The target is the Replication initiator A N-terminal domain-containing protein.

Target sequence: MLQLEVINISEYLTTQTPLPPFLPYPRFLLELDLSQTAKMTYVLLLDRATLSQKNLWIDERGFVFVIFTICSLAEQLGRSTVSVSSALKELDAAGLIERRRTRFSSPNHIFVKIPNVE

Starting binder sequence: FNFGFRLPYDDFYIPVNDPEFARFMRKEVKKLKKELKKRGKKSFSEKEVEELQADFLEEQAKRNGLDGNEEARKLLIKLLVNLILFFAD

Structure prediction before any mutation:
Amino acid sequence: MLQLEVINISEYLTTQTPLPPFLPYPRFLLELDLSQTAKMTYVLLLDRATLSQKNLWIDERGFVFVIFTICSLAEQLGRSTVSVSSALKELDAAGLIERRRTRFSSPNHIFVKIPNVE
Amino acid sequence: FNFGFRLPYDDFYIPVNDPEFARFMRKEVKKLKKELKKRGKKSFSEKEVEELQADFLEEQAKRNGLDGNEEARKLLIKLLVNLILFFAD
């Protein structure tokens, strides 16, 4: 998906199809010692989190979570599932996400964190 | 392109659906890959990319009106270097 070629949309656009023309890249990522796959994974998670805010996908603590499978992340990033799993571990270790297992067989909920501005 | 600065979040906008952006990035990634092969290397550091692609990076700073704003210029260059490295992988 985030490859240097024209992105082909495989389905017709409808009123329910989002058209995100741009991805926000938080400036603080530029200073972090993370792999490029990890940085771009965070960008995708943050972008998805705006949809979760709109849909009120909130846990019992009031925190917004996203649902994003490793397979879907890998497809959009043009990376292997191993690379994406490693990137998620990097983000978790950096304190930028928290993963919470829900019910068995369900995708994990991913909580996107923003660093303190101090 | 307009990569945009927006306070207080200081976000950059990556135009993922812009064919012109894709063409520019592909050209720069191809140059980098050619240089990797020439030198027998697997990857470049951010500093090495910055040096190897200085003309491109300075041209983008000019096109975005950042000549007179050194802090904004450095941030744009750093962003472009990170994007080049991501796409070259």

All structures and outcomes here are predictions rather than measurements, and real binding may differ.

The first mutant is Arg6Lys, at a position in the binder's first strand that makes no stable contact with the target. The mutation likely leaves complex formation about unchanged, so the starting design remains the incumbent. Lys6 and its neighbour Phe5 reach target Phe22 and Leu23, but the pose shifts and backbone hydrogen bonds to target Leu23 and Tyr25 are lost. The gains and losses may simply cancel.

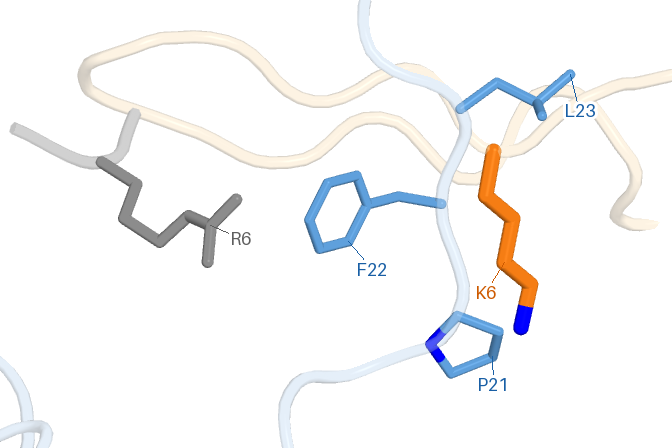
Arg6Lys, with the old side chain in gray, the new one in orange, and target Pro21, Phe22 and Leu23 in blue. The close-ups each come from a single predicted structure, whose polar contacts are dashed; only those that persist from model to model count as bonds in the text.

Phe86Leu + Asp89Thr alters the binder's C-terminal end. Phe86, in the third helix, nestles among target Gln36, Met40, Leu77 and Arg79, while Asp89 forms a salt bridge with that arginine. With both mutations in place, the binder is predicted to fall far short of the incumbent. It has no reliable placement on the target, and this pair alone cannot tell us which change is responsible.

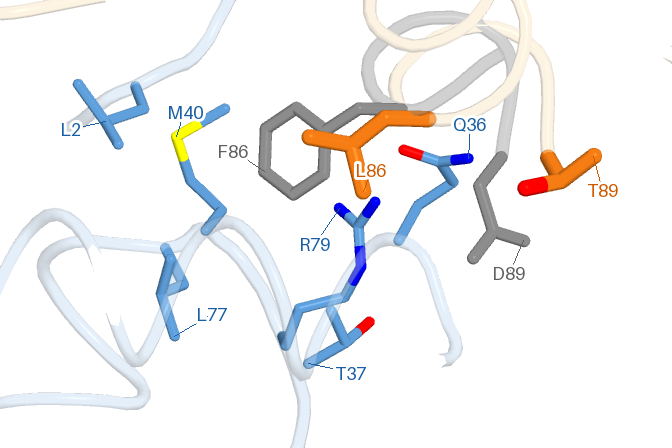
Phe86Leu + Asp89Thr, with target Gln36, Met40, Leu77 and Arg79.

Asp10Asn neutralizes a second-strand residue that holds target Arg27 through both a backbone hydrogen bond and a salt bridge. This form is expected to perform on a par with the incumbent and is not kept. Asn10 merely rests against the arginine, which suggests that the charge pair is dispensable.

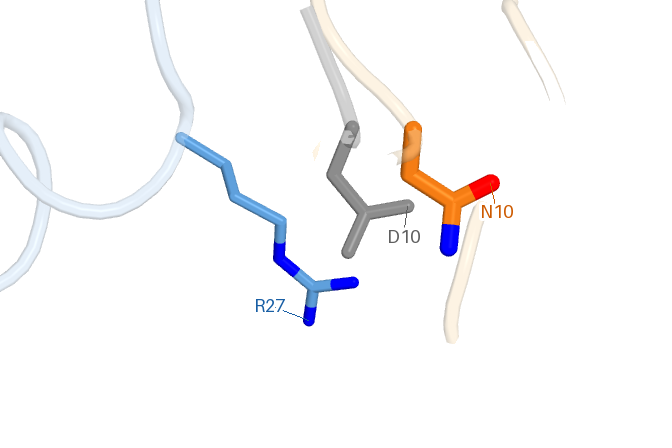
Asp10Asn beside target Arg27.

Glu46Ile replaces a second-helix residue that only grazes target Gln36 and Lys39. In its presence, predicted binding appears unaffected, and the incumbent stays. The isoleucine just brushes target Leu30, so the position is probably too peripheral for this swap to matter.

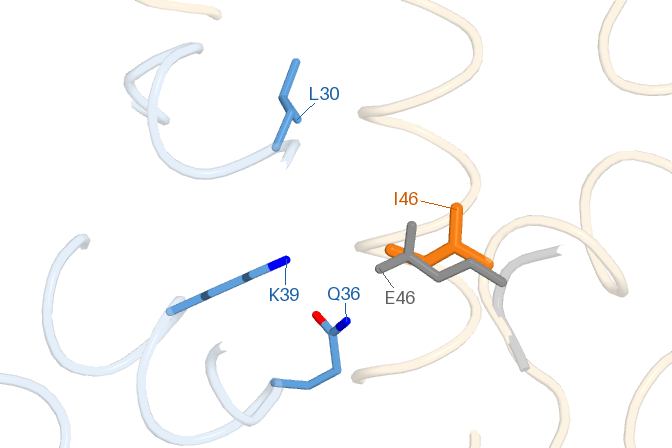
Glu46Ile, with target Leu30, Gln36 and Lys39.

Phe86Leu now comes alone, changing the ring that lies against target Gln36, Met40, Leu77 and Arg79. If the binder takes it on, engagement is predicted to be severely impaired. No dependable pose emerges, even with Asp89 intact. Leucine is hydrophobic too, but presumably lacks the reach and flat face needed to span this patch.

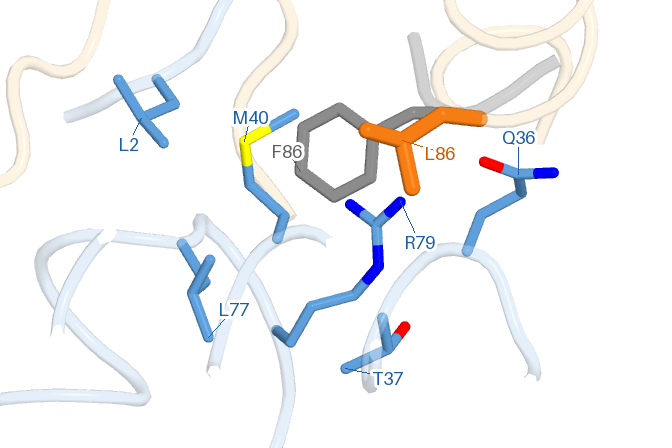
Phe86Leu among target Gln36, Met40, Leu77 and Arg79.

Asn82Glu sits one helical turn earlier, where the asparagine contacts target Leu30 and hydrogen-bonds to target Gln36 and Lys39. The mutation is computed to strongly disfavor complex formation, and the binder's position becomes uncertain. An acid near a lysine might look attractive, but glutamate is longer and cannot donate a side-chain hydrogen bond, so it probably fits this polar site poorly.

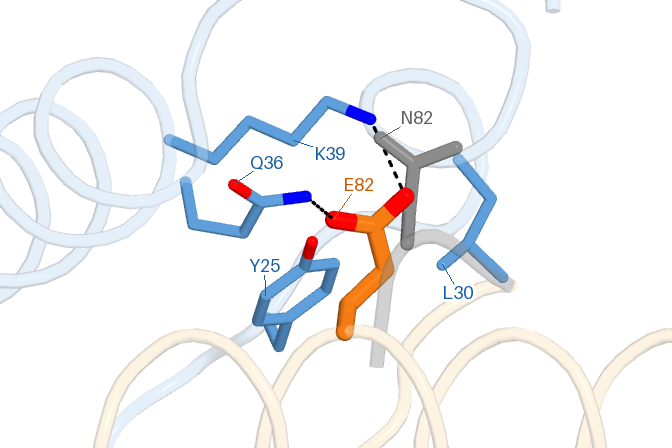
Asn82Glu, with target Tyr25, Leu30, Gln36 and Lys39.

Leu85His + Phe86Met changes two neighbours that both touch target Gln36, with Phe86 also covering the patch around target Met40. With these in place, the modelled binder underperforms the incumbent by a wide margin and finds no convincing pose. Flexible methionine may be a poor substitute for the ring, although the more polar histidine could also contribute.

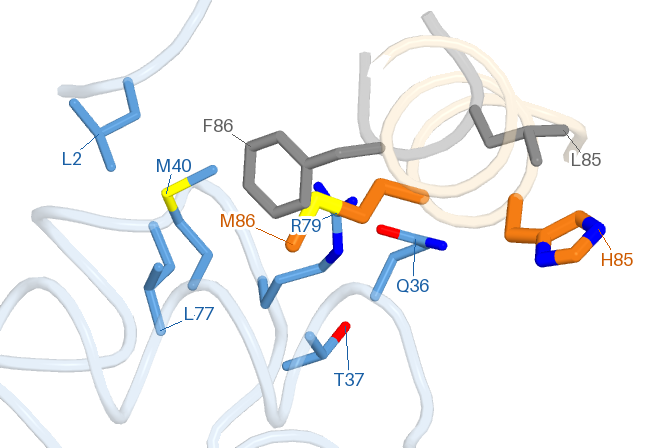
Leu85His + Phe86Met near target Gln36, Met40, Leu77 and Arg79.

Asp11Ile returns to the second strand, where the aspartate leans on target Pro24. This form is predicted to perform far better than the incumbent, and takes its place. Ile11 contacts both Pro24 and Pro26 of the target. A hydrocarbon side chain plausibly suits two proline rings better than a carboxylate does, and its beta branching should also favor the strand conformation.

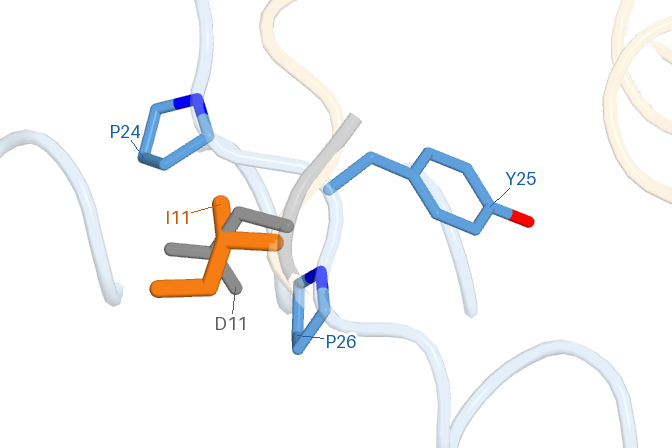
Asp11Ile, with target Pro24, Tyr25 and Pro26.

On this new background, Met25Ile changes a first-helix residue that touches target Leu4. Computed binding appears essentially unchanged, so methionine stays. The pose shifts, Ile25 has no persistent partner, and binder Phe12 picks up target Leu30. The methionine contact seems either minor or easily compensated.

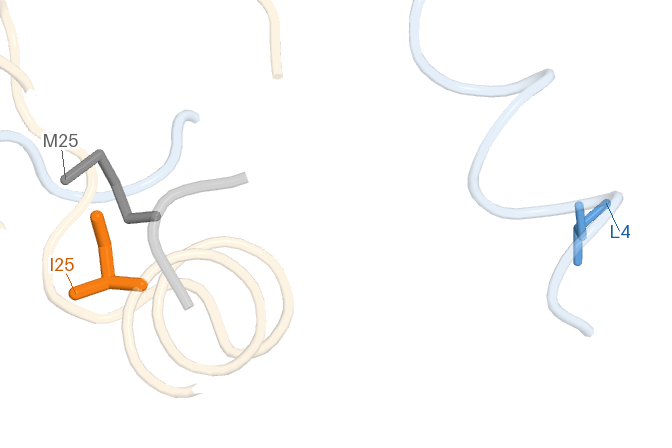
Met25Ile, with target Leu4.

Ile14Gln + Phe86Ile involves both strand and helix. Ile14 pairs its backbone with target Leu23 and lies against target Tyr25, while Phe86 occupies its patch around target Met40. If the binder takes on both, engagement is expected to be greatly impaired. No pose can be trusted, perhaps because two hydrophobic anchors are disturbed at once, though their shares cannot be separated.

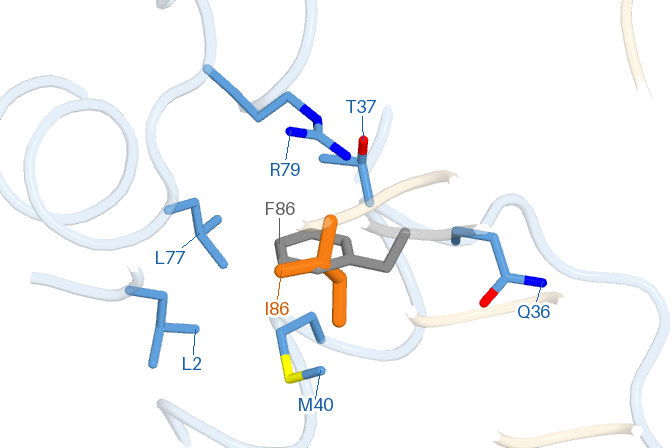
The Phe86Ile half of the pair, with target Gln36, Thr37, Met40, Leu77 and Arg79.

Tyr13Met + Val29Gly replaces a strand tyrosine lying across target Phe22 and Pro24, and a first-helix valine with no regular target contact. The pair likely disfavors complex formation and is dropped. Met13 keeps both partners in a shifted pose, so the contacts offer little explanation. Methionine may cover those rings less well, or glycine may loosen the helix.

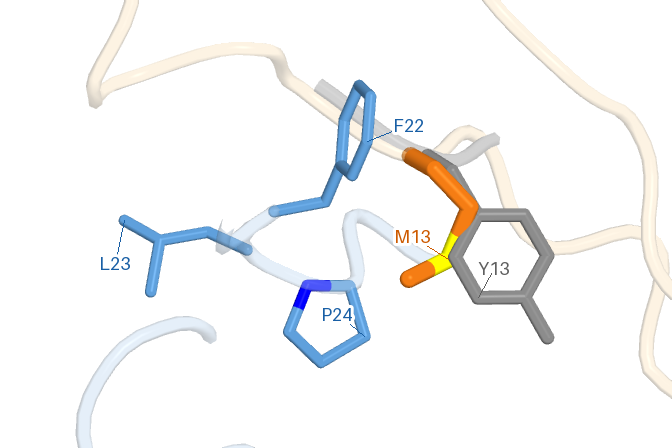
The Tyr13Met half of the pair, with target Phe22, Leu23 and Pro24.

Pro15Leu lies in the loop just after the second strand, where proline meets target Phe22. With leucine there, the binder is predicted to trail the incumbent badly, and its placement is unresolved. Proline's restricted backbone may set the course of this loop in a way that hydrophobicity alone cannot.

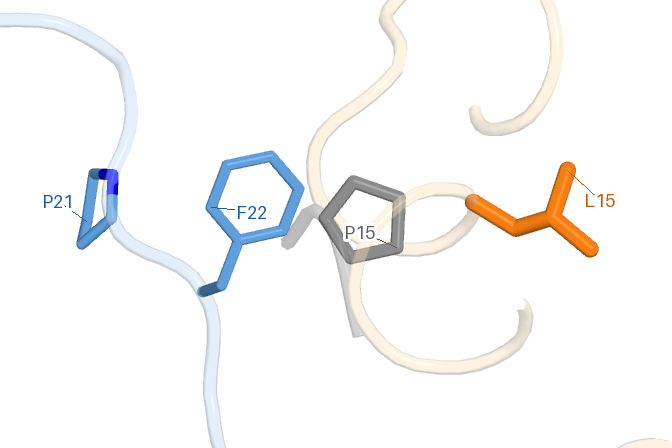
Pro15Leu, with target Pro21 and Phe22.

Asn17Gly + Lys27Glu changes a loop asparagine that touches target Pro20 and Pro21, and a first-helix lysine with no lasting target contact. In their presence, predicted binding appears enhanced, and both join Ile11 in the new incumbent. Binder Val16 and Gly17 now make backbone hydrogen bonds with target Pro21. Binder Lys78 also gains a salt bridge to target Glu31, while Asp10 loses its bridge to target Arg27. Glycine may let the loop extend the backbone pairing, but an indirect contribution from Glu27, which still has no stable partner, cannot be excluded.

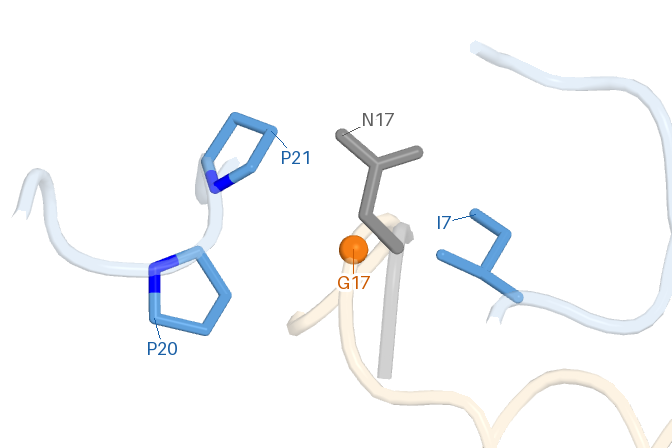
The Asn17Gly half of the pair, with target Ile7, Pro20 and Pro21.

Leu85Tyr puts an aromatic ring where leucine rests on target Gln36. If the binder adopts it, modelled engagement is sharply impaired. Tyr85 still touches the glutamine, but the pose shifts, and distant contacts disappear between binder Val16 and target Pro21 and between binder Arg26 and target Leu4. The extra bulk may lever the binder out of position.

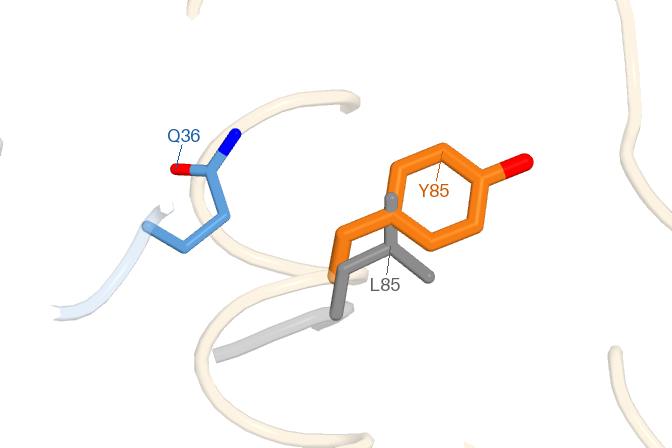
Leu85Tyr beside target Gln36.

Pro15Gln revisits the proline that sits against target Phe22. The mutation likely disfavors complex formation, and the incumbent stands. Gln15 keeps that contact and adds target Ile7, yet the pose moves, Gly17 loses its hydrogen bond to target Pro21, and Arg26 lets go of target Leu4. Taken with the leucine result, this points to loop geometry as proline's probable contribution.

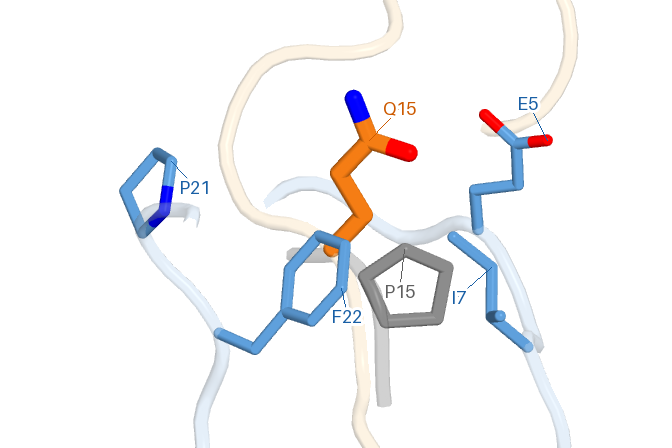
Pro15Gln, with target Glu5, Ile7, Pro21 and Phe22.

Tyr9Glu + Asp10Gly alters the entrance to the second strand, where Tyr9 skims target Arg27 and Asp10 pairs with its backbone. This form is predicted to perform far worse than the incumbent. The binder takes a different pose, in which neither new residue holds the target. Since asparagine was tolerated at position 10, I would suspect fraying caused by glycine, or the replacement of the tyrosine, before the loss of the aspartate's charge.

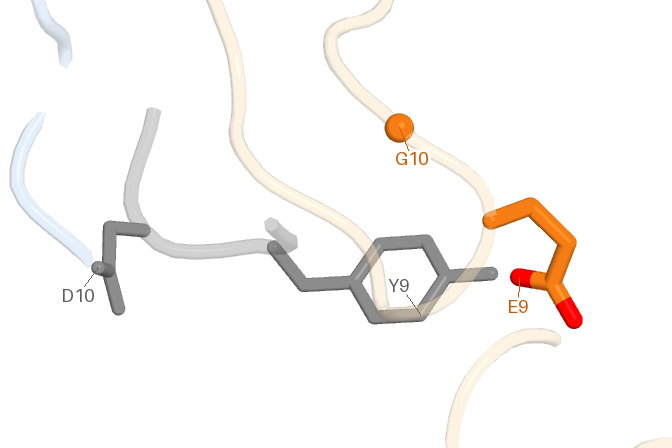
Tyr9Glu + Asp10Gly, shown on the binder.

Leu76Phe + Asp89Gln changes a third-helix leucine with no consistent target contact and the terminal aspartate that bridges to target Arg79. With these in place, the binder is predicted to outbind the incumbent, and both are kept. Gln89 hydrogen-bonds to the arginine, Phe76 stays off the interface, and the bridge from binder Lys78 to target Glu31 is lost. These contacts do not readily explain the gain. Phe76 might improve the binder's own packing, but neither mutation is tested alone.

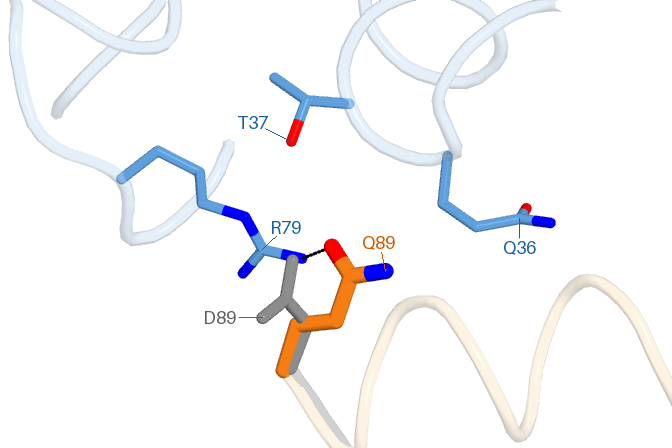
The Asp89Gln half of the pair, with target Gln36, Thr37 and Arg79.

That mutant is the best design overall, carrying Asp11Ile + Asn17Gly + Lys27Glu + Leu76Phe + Asp89Gln. Its interface is confidently modelled, and it is predicted to do far better than the starting binder.

Final binder sequence: FNFGFRLPYDIFYIPVGDPEFARFMREEVKKLKKELKKRGKKSFSEKEVEELQADFLEEQAKRNGLDGNEEARKLFIKLLVNLILFFAQ

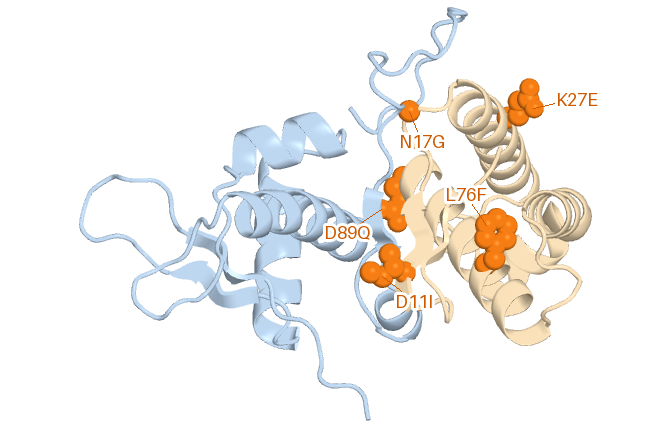
The final complex, with the target in pale blue, the binder in pale orange, and side chains that differ from the start as orange spheres.

The predictions favor a binder that grips this target in two places. One is the strand and loop at binder positions 10 to 17, which pair with the backbone of target Pro21, Leu23, Tyr25 and Arg27. Here they favor a branched hydrophobic residue at 11 against target Pro24 and Pro26, the one gain traceable to a single mutation, and proline at 15 against target Phe22. Tyrosine at 13, isoleucine at 14 and glycine at 17 are also preferred, though only on the evidence of paired mutations.

The other grip is the third helix, where binder Leu75, Lys78 and Leu79 cover target Tyr25, Arg27 and Leu30. The favored arrangement has a short neutral amide at 82 for target Gln36 and Lys39, leucine at 85, and phenylalanine at 86 against target Met40, Leu77 and Arg79. A neutral hydrogen-bonding residue suffices at 89, and individual salt bridges seem to matter less than packing and backbone pairing. The predictions argue against trading the ring at 86 for an aliphatic chain, putting glutamate at 82 or tyrosine at 85, replacing Pro15 and, more tentatively, introducing glycine at the start of the pairing strand or within the first helix.